# Tuning a minibinder against an anti-restriction nuclease

The target is an anti-restriction nuclease, or possibly one domain of it.

Target sequence: MSGIENNICYQPLTWIGEGHYAQRVIVCAANKYILNNGEELIIPCVRHANPVLSTQLNVLKEAGVLDKVHCLPNNQGFIDQYYNWWSREDAYIIAKHADQIDYERNGHDRDLFSEGLY

Its site consists largely of loops and short helical stretches, mixing nonpolar side chains with histidines and charged residues. The binder, a helical protein of 93 residues, initially met it mainly through its first and third helices.

Starting binder: MSLYHAQYEAEFFMEQMGADEEEQEEGLEIFYEIYEEARKTFTGDPLFAGMYLLAALFDPEEREEFKKEAEEAAKKSGDERILEKVREFFARR

Modelled complex:
């Protein structure tokens, strides 16, 4: 029913040619930060909170690249297999379409949590 | 979300905000006022509300924005007790 080209659950494969699409798959959690120069930094992670991330953020802070090392819920998202970043809400739609969600572990009917994936 | 994972999220967030050990203990008590009331639901809205309260506690410069986000998350939970606790937090501070 819905058109594939306007469905966030499908990635256009423009390098192959017009009319080619692949179903998106959510790969892992990814926190989004805004660097001091205004650019976005996406850091893939197993979960949005983890001790491995702290070392990386401290290096960036000490280098003067990033001041605020905290990540608020609206920037706690996910990446697909093509490295696109998606909010929890959009990632939920994508992961649901790809049949990736353990709904009891996810525990939310609109937002994706990494516990719902792994 | 299990209680264990919610606590870990809150502690990690507070470390990122620069909280020392005593500040983290205080913040965790505030966080649990929200989460313990709502942990029976399968929504993450109480978690988000709690995180925005912690953000307001540790970054008061952005307080009004965090208050708005906390109230919105509390409203989305559908649990009036959560919204009441969010409002009490901001009224006290």
């Amino acid at each position: 029913m819905s058109g594939i080209e306007n469905n966030i659950c499908y990635q256009p494969l423009t390098w192959i040619g017009e009319g080619h699409y692949a179903q998106r798959v959510i790969v892992c959690a990814a926190n989004k930060y805004i660097l001091n120069n205004g650019e976005e930094l996406i850091i893939p992670c197993v979960r949005h909170a983890n001790p491995v991330l702290s070392t990386q953020l401290n290096v960036l802070k000490e280098a003067g690249v990033l001041d605020k090392v905290h990540c608020l819920p609206n920037n706690q998202g996910f990446i697909d297999q093509y490295y696109n970043w998606w909010s929890r809400e959009d990632a939920y739609i994508i992961a649901k379409h790809a049949d990736q969600i353990d709904y009891e572990r996810n525990g939310h009917d609109r937002d994706l949590f990494s516990e719902g994936l792994y | 979300m299990s209680l264990y994972h919610a606590q870990y999220e809150a502690e990690f967030f507070m470390e990122q905000m620069g909280a020392d050990e005593e500040e983290q203990e205080e913040g965790l008590e505030i966080f649990y006022e929200i989460y313990e009331e709502a942990r029976k639901t399968f929504t993450g809205d109480p978690l988000f509300a709690g995180m925005y309260l912690l953000a307001a506690l540790f970054d008061p410069e952005e307080r009004e924005e965090f208050k708005k986000e906390a109230e919105e998350a509390a409203k989305k939970s559908g649990d009036e007790r959560i919204l009441e606790k969010v409002r009490e937090f901001f009224a006290r501070r």

Every structure and outcome here came from prediction, and no affinity was measured. Mutations always refer to the binder, and each mutant was built from the running best and compared with it.

## 1. E9F, M17Q, G44T, M51V

This mutant was expected to be a weaker binder. Binder M17 had rested against target H70 and M51 against P73, while G44's backbone hydrogen-bonded to H108. Branched threonine and valine can suit helices poorly, but without a reliable pose the cause stayed unclear.

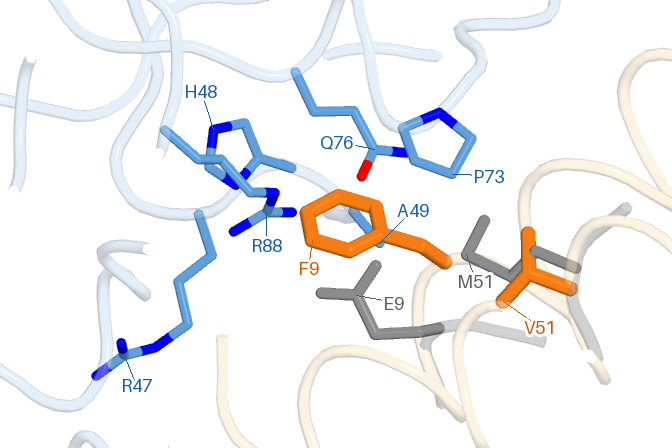
E9F and M51V, overlaid on the earlier pose near target A49 and P73, with old side chains gray, new ones orange and target residues blue. In every panel, a dashed line is a polar contact in that particular model; the discussion ignores those that don't recur across predictions.

## 2. F12Y, F13Y, A55L

Predicted binding was weaker. Binder F12 had lain against target A49, N50 and L53, and F13 against H70 and L72. Burying tyrosine hydroxyls may have been costly, though the mutant could not be placed with confidence.

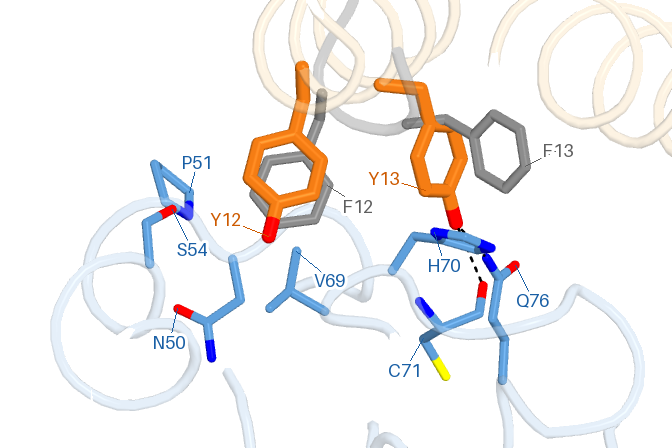
F12Y and F13Y near target N50, S54 and H70.

## 3. F12Y, G44Q

Predicted affinity was lower, and the pose was uncertain. Tyrosine added polarity to the binder's contact with target L53, and glutamine added bulk where glycine had approached H108. Either could have been responsible.

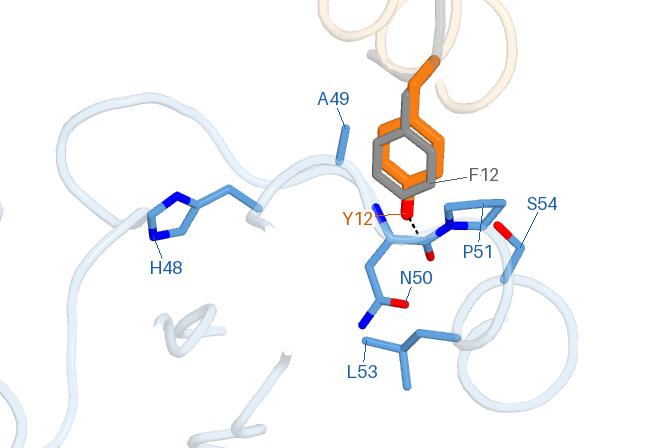
F12Y beside target A49, N50 and L53.

## 4. E9D, M17L, F66Y, K76R

The result was expected to be a much stronger binder and became the running best. Binder Y66 kept phenylalanine's contact with target L72 and added a hydrogen bond to H70, so this hydroxyl had a partner. Where lysine had only grazed target R110, R76 made a backbone hydrogen bond to it and, despite their like charges, reached past to form a salt bridge with D111.

Binder L17 still lay against target H70, D9 remained peripheral, and D45 lost its bond to H108. The new polar contacts plausibly explained the gain.

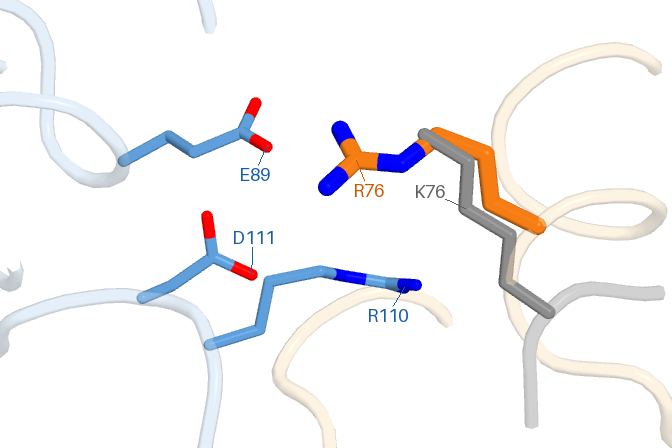
K76R with target E89, R110 and D111.

## 5. F13Y, D45L, L47V

Predicted binding was far weaker, with no trustworthy pose. Leucine could not reproduce binder D45's salt bridge to target R110, valine shortened the side chain touching F113, and tyrosine added a hydroxyl near L72.

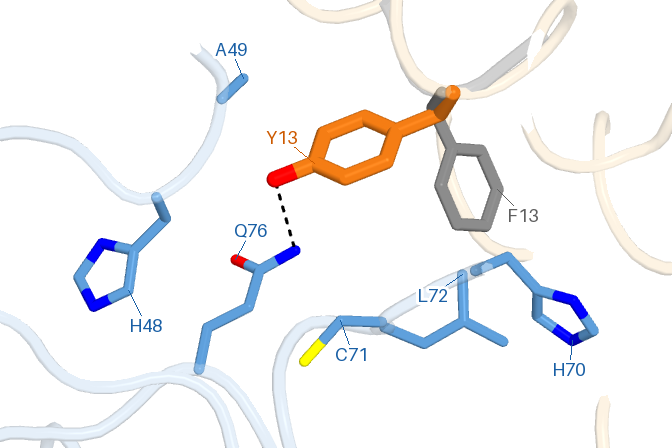
F13Y near target H70 and L72.

## 6. H5Q, F48H, R76S

Together these mutations were expected to hurt. Binder F48 had spanned target P73, R88, D111 and F113, whereas the smaller, more polar histidine kept only P73. Binder S76 retained the backbone bond but lost the salt bridge to target D111, and Q5 only brushed E115.

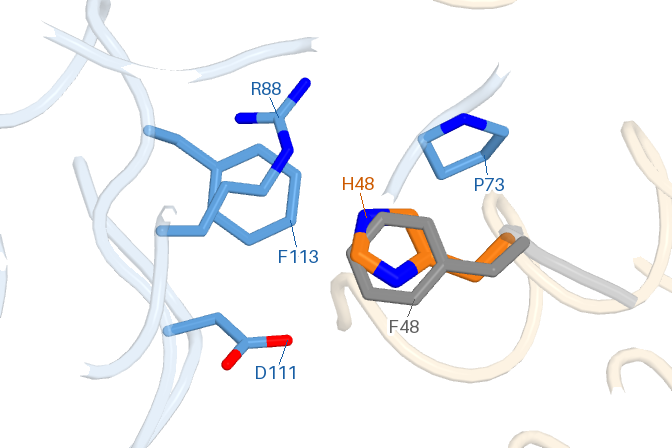
F48H among target P73, R88, D111 and F113.

## 7. H5Y, F12W, M51Y, R76E

Predicted affinity was much lower, and no dependable arrangement emerged. Larger rings may have crowded target E115, A49 and P73, while glutamate put a negative charge where binder R76 had paired with target D111.

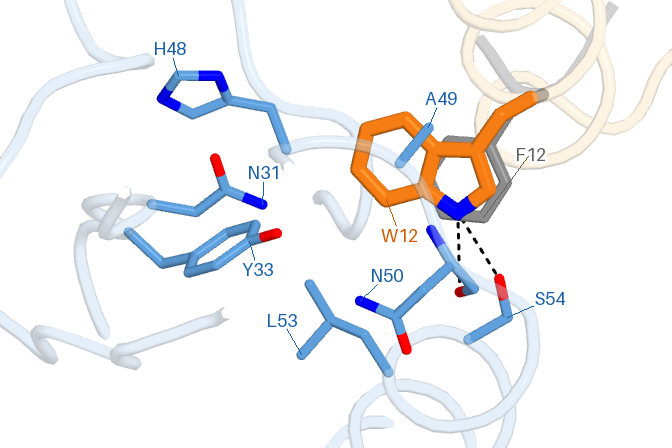
F12W near target A49, N50 and L53.

## 8. H5R, F42S, M51Q

This combination was expected to help, and it became the running best. Histidine had simply leaned on target E115; binder R5 added a salt bridge to it and a hydrogen bond to A49's backbone, although it sat near positive R47.

Binder S42 hydrogen-bonded to target D109, which phenylalanine had scarcely reached. Binder Q51 kept the contact with target P73 and bonded to target Q76, while binder R76 gained a salt bridge to E89. Each new polar group had found a partner, probably contributing to the gain.

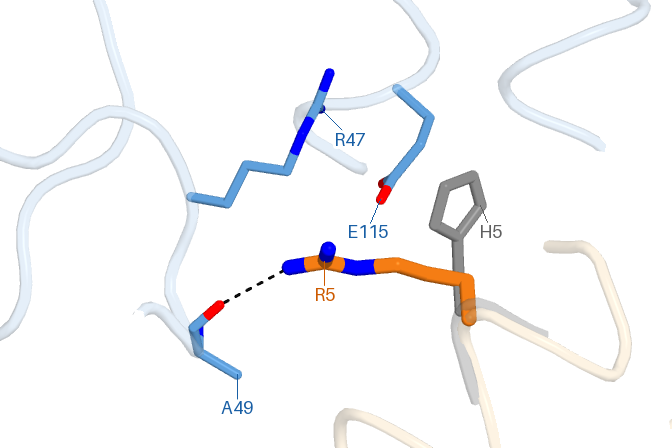
H5R with target R47, A49 and E115.

## 9. F13L, K67R

Predicted binding was stronger, so both mutations were carried forward. Binder L13 gave up target H70 but kept L72, while F12 gained contact with L53 and A55 with L72. Position 67 had no lasting target contact before or after, suggesting that the smaller leucine let its neighbors settle closer.

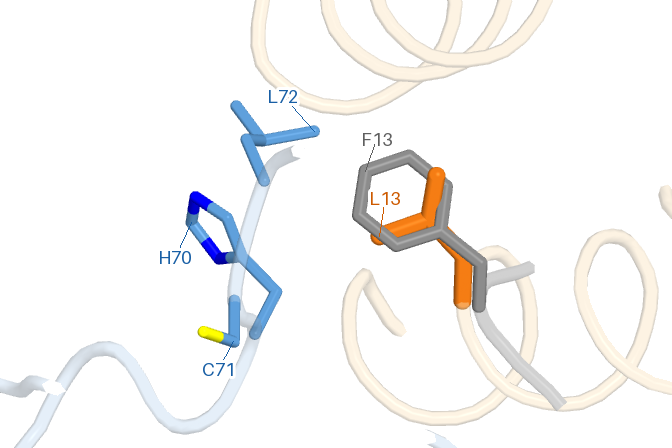
F13L beside target H70, C71 and L72.

## 10. R5P, L17F, Y66V

This was expected to be a weaker binder. Proline, a poor helix former, lost the salt bridge to target E115. Binder V66 lost the hydrogen bond to target H70 and hardly reached L72. Binder F17 still touched H70 and E62 gained a bond to it, apparently without compensating.

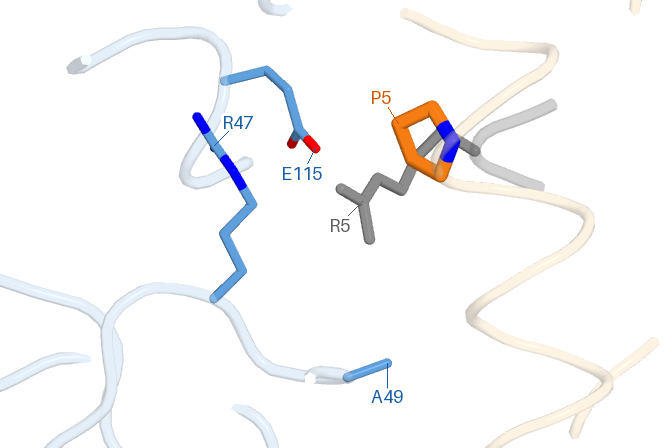
R5P near target R47, A49 and E115.

## 11. F12M, R76L

Predicted affinity was lower. Flexible binder M12 retained target A49 and N50 but lost L53. Binder L76 lay against target R110 but could not pair with E89. Hydrogen bonds from binder Q16 and Y66 also disappeared.

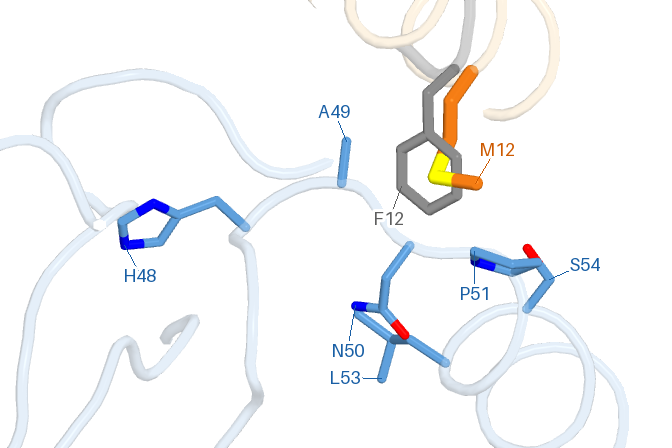
F12M beside target A49, N50 and L53.

## 12. Y8N, L13F, E61N

These mutations were expected to hurt. Binder N8 lost tyrosine's contact with target A49, and N61 lost a faint one with K68. Restored F13 regained target H70, but F12 again lost L53, consistent with the two binder rings competing for room.

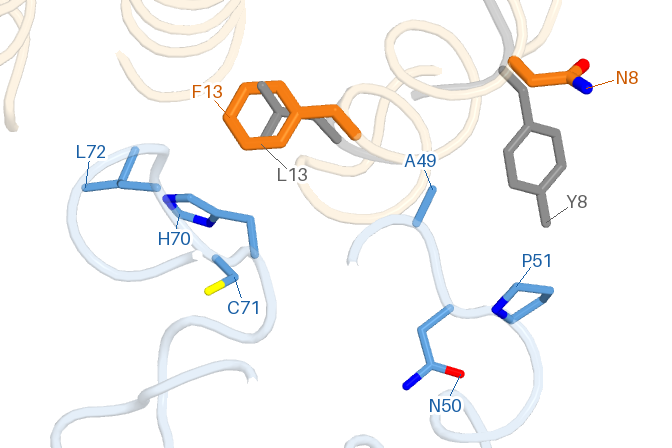
L13F and Y8N near target A49, H70 and L72.

## 13. R5D, S42Q, E62Y

Predicted binding was weaker. Binder D5 turned attraction to target E115 into likely repulsion, and Y62 replaced a salt bridge to K68 with simple packing. Position 42 touched the target only lightly in this comparison, with either side chain.

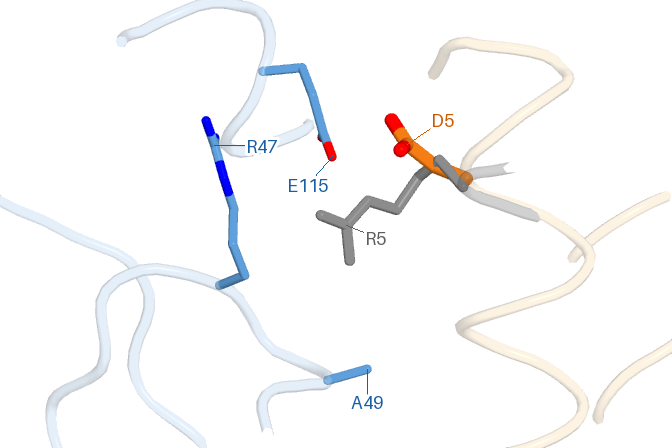
R5D with target R47, A49 and E115.

## 14. T43S, E62R, Y66L

The mutant was expected to be a much weaker binder. Binder S43 lost threonine's hydrogen bond to target H108, and L66 lost the bond to H70 and most contact with L72. Binder R62 bonded to H70 but gave up the salt bridge to K68. Such scattered losses may have added up.

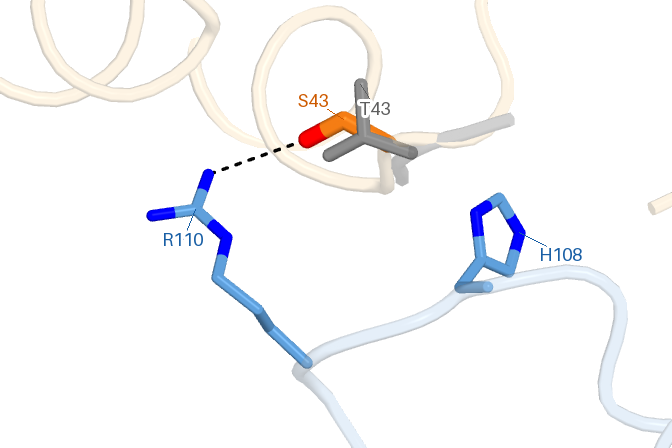
T43S beside target H108 and R110.

## 15. R5L, Q16Y, F48I

Predicted affinity was far lower, and the binder's placement was unresolved. Leucine removed the charge facing target E115, tyrosine replaced the glutamine bonded to V69's backbone, and isoleucine replaced the broad ring against P73 and F113.

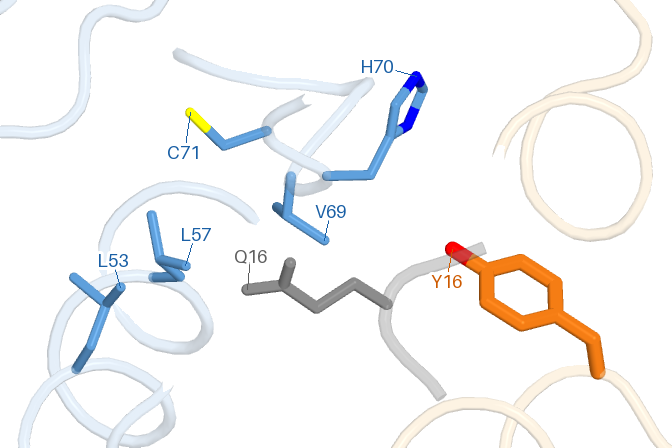
Q16Y, overlaid on the earlier pose near target L57, V69 and H70.

## 16. R5Y, F48L, Y52S, E62R

This set was expected to hurt greatly. Binder Y52 had covered target L72 and P73 and hydrogen-bonded to N74; serine held none of these, and L48 kept only P73. Binder Y5 lost the salt bridge to target E115, while R62 faced like-charged K68. Both packing and charge pairing had eroded.

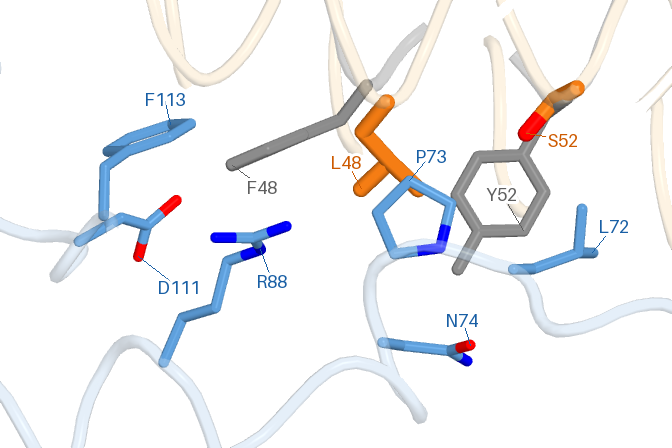
F48L and Y52S near target L72, P73, N74 and F113.

## 17. Q16R, E33D, E37A

Predicted binding was stronger, and all three mutations were kept. Binder R16 still lay along target V69 and H70, but traded glutamine's bond to V69's backbone for one to N58. Binder G44 gained a backbone bond to target D111 and S42 pressed against D109, although E62 lost its salt bridge to K68. Positions 33 and 37 made no persistent target contact, so arginine's longer reach was the likeliest explanation, though it was not tested alone.

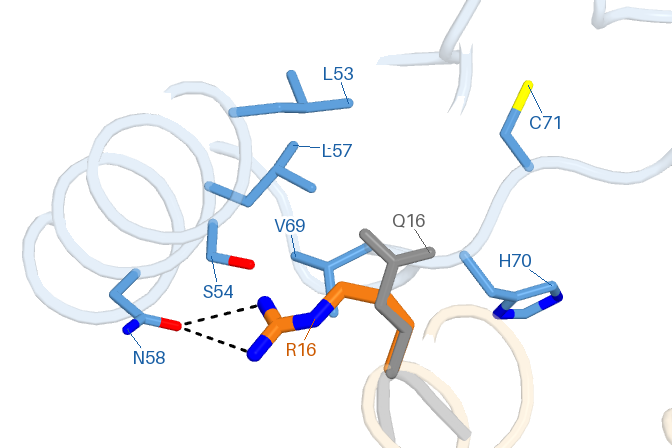
Q16R among target N58, V69 and H70.

## The resulting design

Mutant 17 was the best overall, combining the mutations of mutants 4, 8, 9 and 17. Its interface was modelled with confidence, and its predicted binding was far stronger than the starting design's.

Final binder: MSLYRAQYDAEFLMERLGADEEEQEEGLEIFYDIYEAARKTSTGDPLFAGQYLLAALFDPEEREEYRKEAEEAAKRSGDERILEKVREFFARR

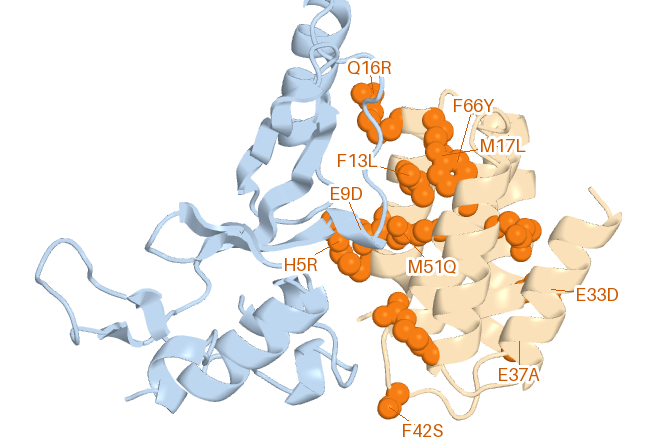
The final complex, with the target pale blue, the binder pale orange and side chains that differ from the start as orange spheres.

## What the target wants

Because mutations came in groups, preferences at single positions remain inferences. The predictions favor aromatic binder residues over the target's nonpolar surfaces: Y8 and F12 at A49, F48 across P73 and F113, and Y52 and Y66 at L72, with hydrogen bonds to N74 and H70 respectively. Leucine suits binder positions 13 and 17, against target L72 and H70.

Around this core, they favor polar groups with partners: binder R5 with target E115, R76 with E89, D45 with R110, D59 with K68 and R16 with N58. Binder Q51 bonds to target Q76, and small residues at binder positions 42–44 fit the target's H108–D111 loop.

They argue against shrinking the binder's rings at 8, 48, 52 and 66, replacing F12, putting tyrosine at 13, crowding G44, and removing or reversing the charges at 5, 45 and 76.